# Fitting a nanobody to the loop and helix of a deaminase

How can a binder cover exposed hydrophobic side chains when charged groups sit right beside them? Burying the first is favorable, but stripping water from the second is costly unless they find new partners. This site on a reactive intermediate/imine deaminase, from candidate-phyla bacteria, poses that problem across a loop and a neighboring helix.

The target sequence is: MRPEIVFTKAAPKTGFSEGQESPIAQGVKCGDFVFVSGQGPLDPVTRQVVSDDLAEQTRVTLDNVNKVLEAAGTSLANVVKVGVFLRDMKDFDTFNRVFREYFKGVQPARTTVEAAAPRQGVNVEIDAIAWVPR

The starting nanobody is: EVQLVESGGGLVKPGGSLRLSCAASGFTFSKYIMAWFRQAPGKEREFVSAISPGDRTNYADSVKGRFTISRDNAKNSLYLQMNSLRAEDTAVYYCAATRYLPSGTWDTYWGQGTLVTVSS

However plausible they look, all structures and binding effects here are computed, not measured. Numbering runs sequentially along each chain, not by an antibody scheme. Each mutant is made from the incumbent, the best design so far. Residues belong to the binder unless marked as the target's.

At the start, I33 and A50 rest against target Q48, framework F37 covers target V45 and T46, and W106 lies on target L42, D43, P44 and V50. R56 forms a salt bridge with target D52, while Y100 meets target V50, V60 and D63.

## CDR1 and CDR2 along the target loop

Is I33M, in CDR1, a good or bad idea for binding? Good: predicted affinity rises, and this mutant becomes the incumbent. Methionine meets target Q48 as isoleucine does. T98 gains packing against target D43, while Y100 loses target V50 and W106 loses target L42. The flexible, unbranched side chain may let the interface settle differently.

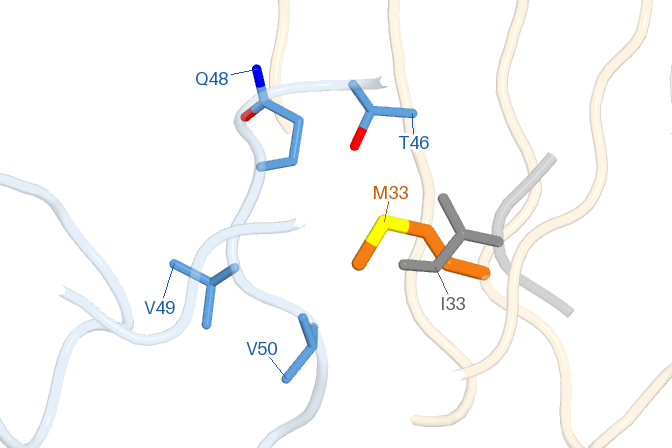
I33M beside target T46, Q48, V49 and V50, with the old side chain gray, the new one orange and target residues blue. Dashes in these pictures mark polar contacts in a single prediction; the text goes by what most predictions agree on, which may be fewer bonds.

Does the S52E, R56Y, T98S mutant retain, exceed or fall short of the incumbent's binding? It is predicted to fall far short, with no reliable pose. S52 has no steady contact to lose, but tyrosine cannot replace R56's salt bridge, and serine lacks a methyl group that T98 may use against target D43.

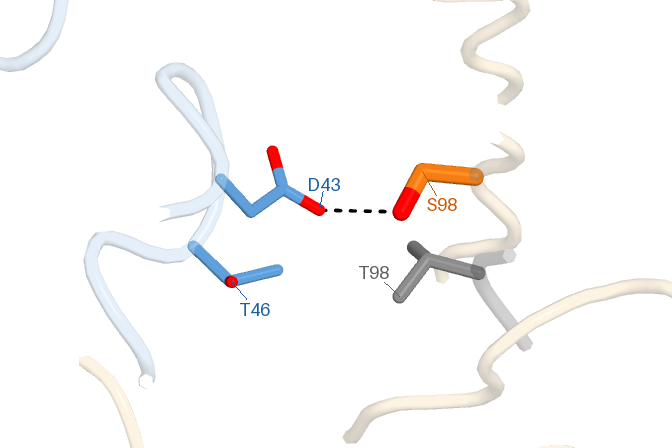
T98S beside target D43 and T46.

Do A35I, R56V and G104N affect binding? They seem to: modelled binding weakens, and the placement is uncertain. Valine removes the charge facing target D52. A35 and G104 only graze target T46 and D63, respectively, and larger replacements might crowd them.

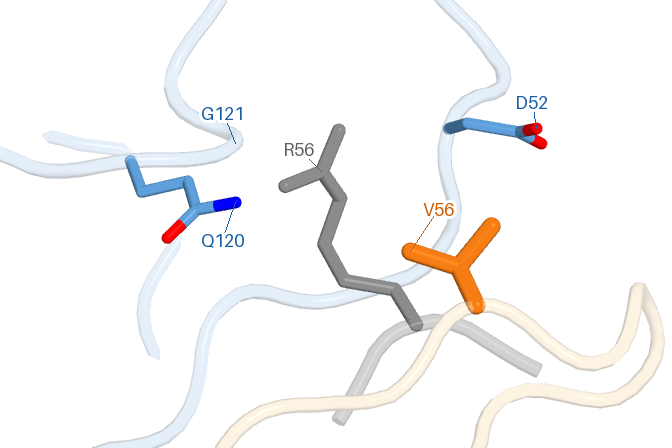
R56V beside target D52, Q120 and G121.

## CDR3 against the helix

What is the call on M33G, N58D and Y100E: keep, cut or indifferent? Cut; predicted binding worsens greatly, and no dependable pose emerges. M33 and N58 both contact target Q48 in the incumbent. Glycine gives up that packing, and glutamate may repel target D63, to which Y100 hydrogen-bonds.

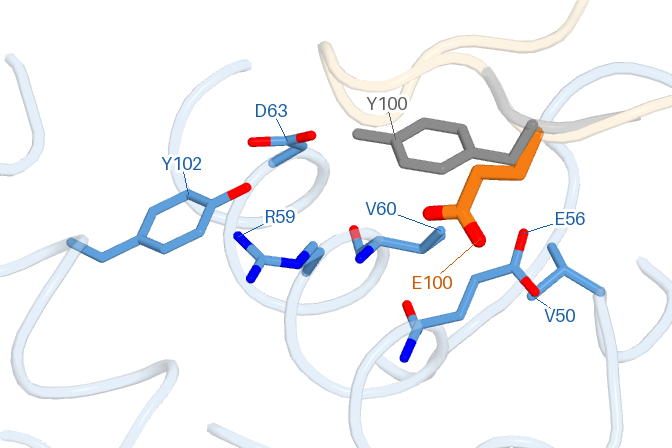
Y100E, overlaid on the incumbent's pose, near target V60 and D63.

Are K31S, D55G and Y100R a good idea? Neither good nor bad, really: computed binding holds steady, and the incumbent stays. Positions 31 and 55 make no lasting contact before or after. Arginine keeps tyrosine's packing against target V60 and forms salt bridges with target E56 and D63, apparently an even trade for the ring and its hydrogen bond.

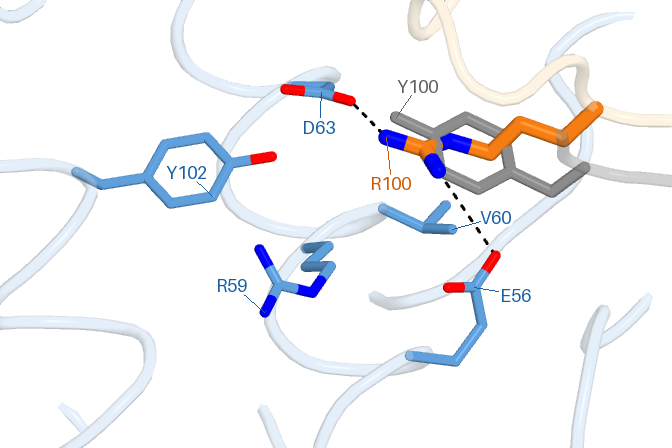
Y100R beside target E56, V60 and D63.

Does Y100S alone match, beat or trail the incumbent? It trails far behind in predicted binding, without a trustworthy pose. Serine is probably too short to span target V60 and D63, support that this incumbent seems to need.

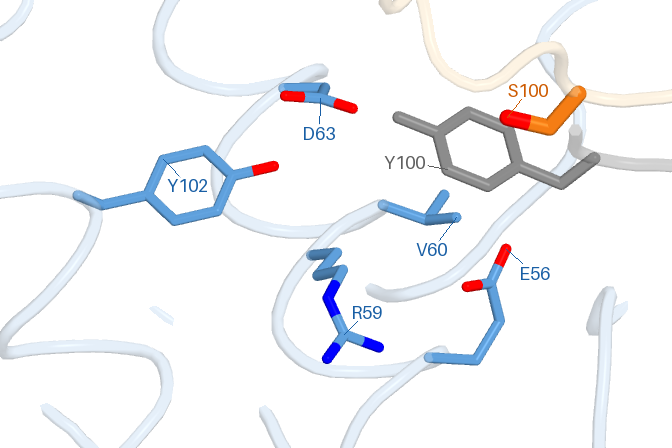
Y100S beside target V60 and D63.

Do S52T, Y100R and T105N change binding? Apparently so: predicted binding improves, and all three are carried forward. R100 again pairs with target E56 and D63, despite the like charge of target R59 nearby. From previously idle positions, T52 brushes target V49 and V50, and N105 hydrogen-bonds to target K67. F47 also picks up target T46. Since the earlier Y100R mutant only ties, the new hydrogen bond is a plausible contributor, though it is not tested alone.

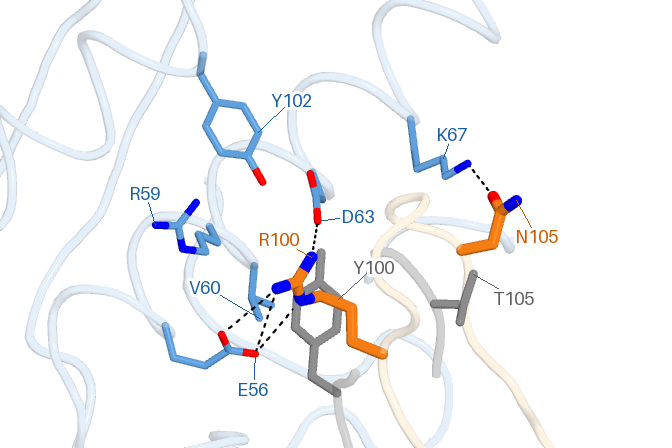
Y100R and T105N beside target E56, R59, D63 and K67.

## CDR2 and CDR3 on either side of the loop

Should T52V, N58L and G104Q be kept or cut? Cut; expected binding worsens sharply, with no settled pose. Two polar groups become hydrophobic beside target Q48, V49 and V50, while glutamine adds bulk where glycine skims target D63 and K67. Any of these could be responsible.

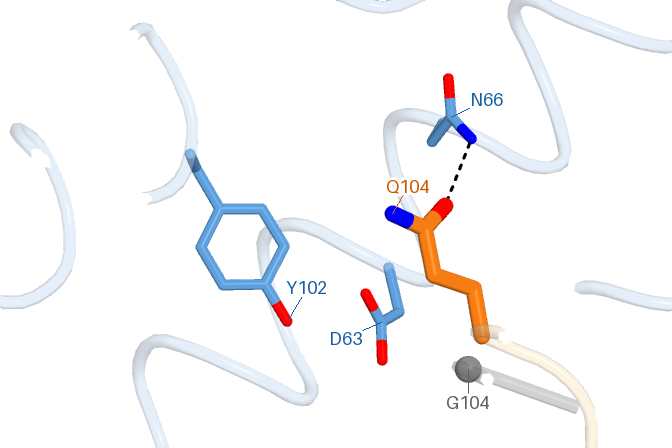
G104Q beside target D63, N66 and Y102.

How about R56L, T98H and T108P: good idea or bad? Bad; predicted binding drops steeply. H98 keeps threonine's contacts with target D43 and V45, but L56 trades the salt bridge for a faint touch on target V49. P108 loses a light contact with target V45, and W110 loses its packing there. These losses probably outweigh what histidine preserves.

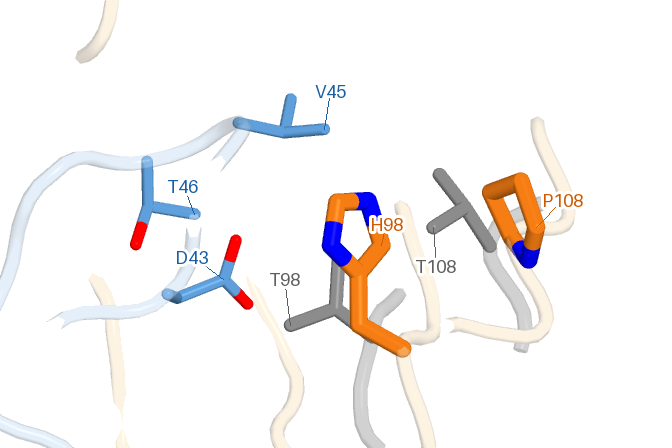
T98H and T108P beside target D43, V45 and T46.

Does the N58E, W106K, T108R mutant retain the incumbent's binding? It falls far short in the prediction and cannot be placed reliably. W106 covers target D43, P44, V50 and V60, a patch that lysine likely fills poorly. The other edits put charges where N58 meets target Q48 and T108 grazes target V45.

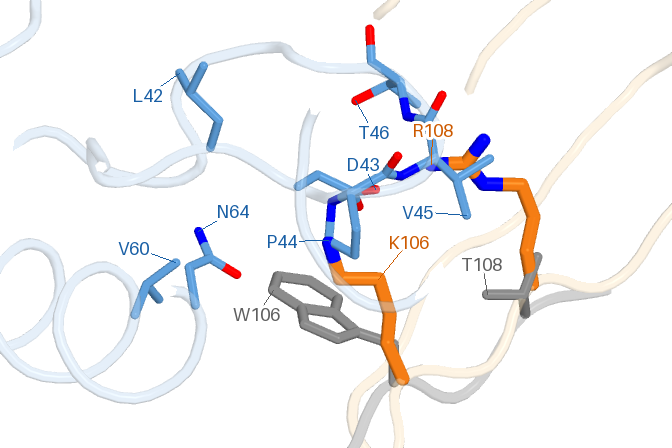
W106K and T108R, overlaid on the incumbent's pose, near target P44, V45 and V60.

Do N58Y, G104D and W106V make a difference? They seem to: modelled binding weakens greatly, leaving the pose unresolved. Valine is hydrophobic but much smaller than tryptophan, aspartate may repel target D63, and tyrosine may fit poorly at target Q48.

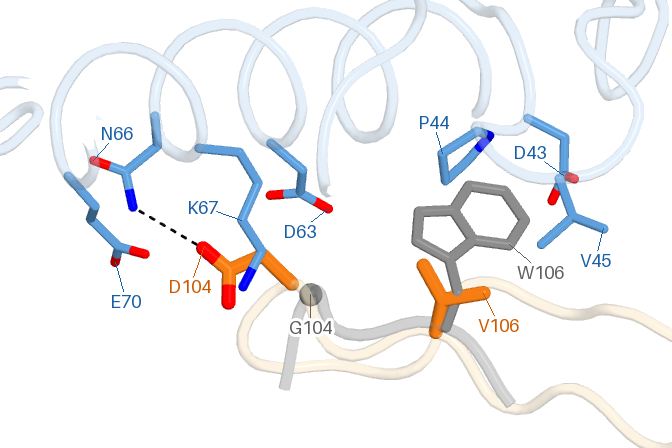
W106V and G104D beside target P44, D63 and K67.

Keep, cut or indifferent for R56S, N58W and R100K? Cut; predicted binding worsens. S56 holds target D52 by a hydrogen bond in place of the salt bridge. W58 leaves target Q48 for V49, Q120 and G121. K100 keeps target V60 and D63 but misses target E56. Reduced charge pairing may cost more than the new packing returns.

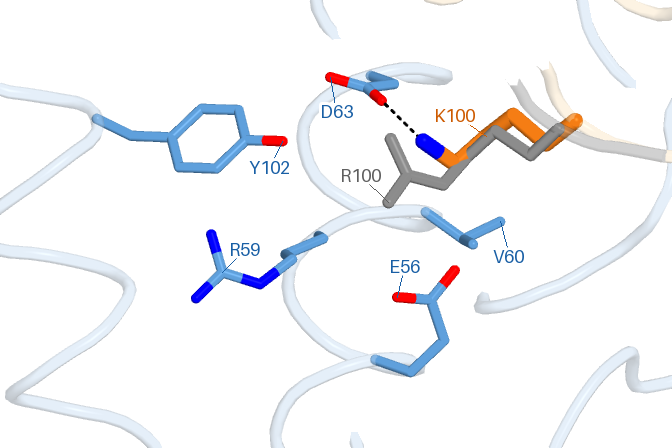
R100K beside target E56, V60 and D63.

## CDR2 near target Q48

Is N58D on its own a good idea? No; computed binding drops. Aspartate gives up packing against target Q48 for a salt bridge with target R119. Framework E44 pairs with target K13, and E46 replaces D61 near the like-charged target E18. F47 loses target T46 and T98 loses target V45, suggesting a shift that loosens the grip on the loop.

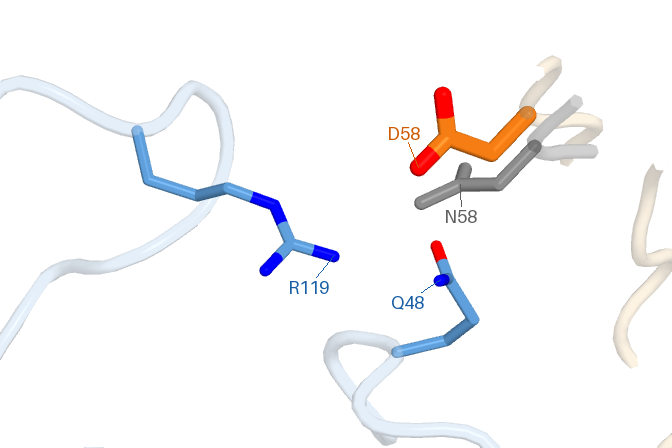
N58D beside target Q48 and R119.

Does the T57I, N58D, T108V mutant retain, exceed or fall short of the incumbent's binding? It is predicted to far exceed it, and takes over. Here D58 stays against target Q48, and V108 packs against target V45, which threonine only grazes. R56 gains target V49, while M33 loses target V50, R100 loses target E56, and D61 leaves target E18.

Replacing a hydroxyl with a methyl beside a hydrophobic partner is an attractive explanation. Still, no mutant isolates T108V, and position 57, without steady contact in either form, could act indirectly.

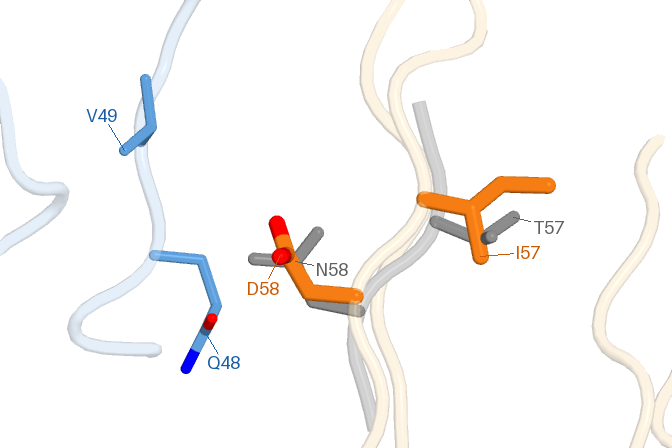
N58D and T57I beside target Q48 and V49.

## CDR3 across loop and helix

Do M33T, T98R and R100W affect binding? They appear to: predicted binding weakens severely, with no convincing pose. In the incumbent, M33 lies on target D43 and T46, and T98 hydrogen-bonds to target D43. Shortening one and enlarging the other may spoil that fit, and tryptophan cannot keep R100's salt bridge.

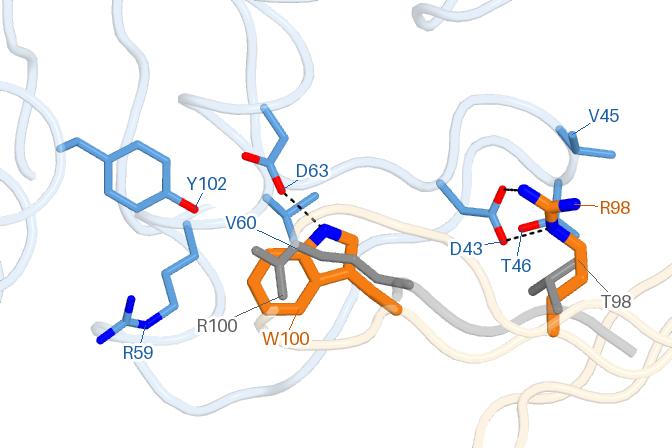
R100W and T98R beside target D43, V45, R59 and D63.

What is the call on R100S? Indifferent; modelled binding is about flat, and arginine stays. R100 contacts target R59, pairs with target D63 and hydrogen-bonds to target Y102, whereas serine scarcely reaches target V60 and D63. These contacts do not explain the tie. Given the large earlier penalty for Y100S, the edits adopted since may have made this position less essential.

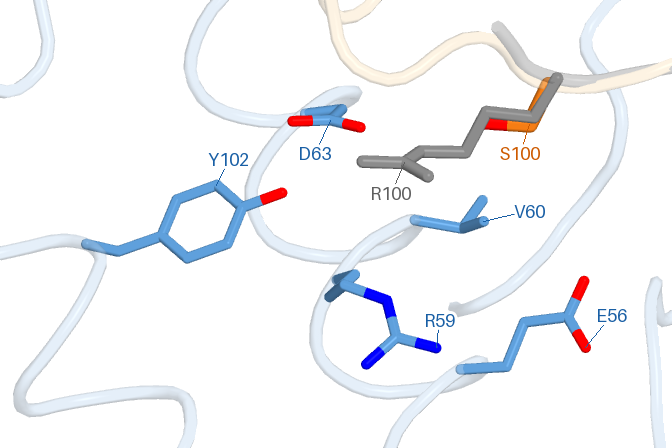
R100S beside target R59, V60, D63 and Y102.

Are D58S, N105Q and W106A a good or bad idea? Bad; expected binding drops. S58 adds a hydrogen bond to target Q48, but Q105 loses the one to target K67, and A106 keeps only a trace of contact with target P44. M33 regains target V50, and R100 leaves target D63 and Y102 for P44 and N64, perhaps an incomplete substitute for the missing ring.

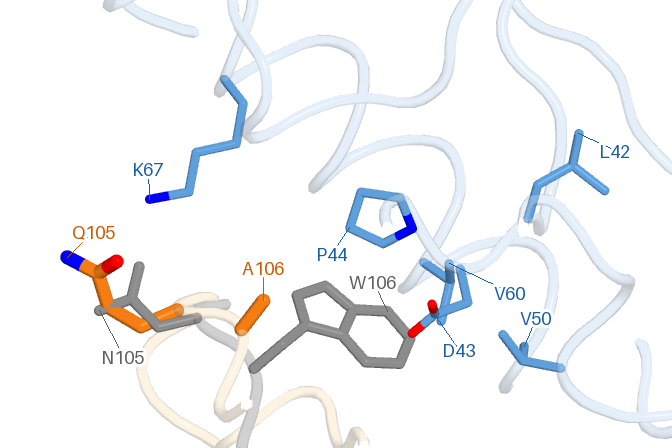
W106A and N105Q beside target P44, V50, V60 and K67.

## The whole interface

The best design carries I33M, S52T, T57I, N58D, Y100R, T105N and T108V. It has a confidently modelled interface and is predicted to bind far better than the start.

Its sequence is: EVQLVESGGGLVKPGGSLRLSCAASGFTFSKYMMAWFRQAPGKEREFVSAITPGDRIDYADSVKGRFTISRDNAKNSLYLQMNSLRAEDTAVYYCAATRRLPSGNWDVYWGQGTLVTVSS

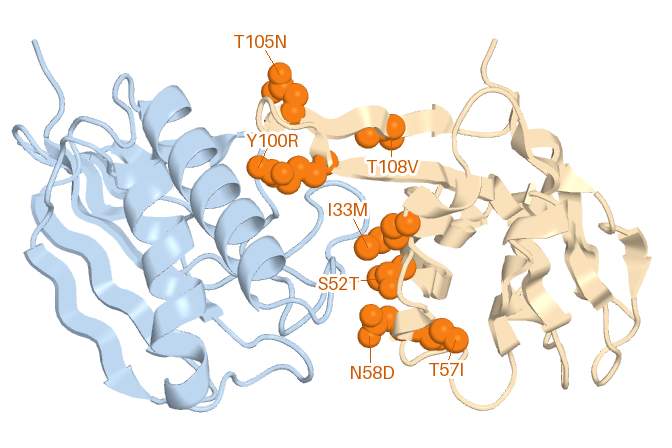
The final complex, with the target pale blue, the binder pale orange and side chains that differ from the start as orange spheres.

The predictions favor a largely hydrophobic grip on the target loop: W106 over target P44, V50 and V60; F37, V108 and W110 around target V45; and M33 and F47 at target T46. Around it they favor matched polar partners, with R56 at target D52, a compact T98 at target D43, and N105 at target K67. Tyrosine or arginine suits position 100, facing target D63, although serine is tolerated in the final design. Aspartate at 58 likewise depends on the edits that accompany it.

They argue against removing the charge at 56, shrinking W106, or replacing T98 or G104. Every mutant that does so fares worse, though each carries other edits that may share the blame.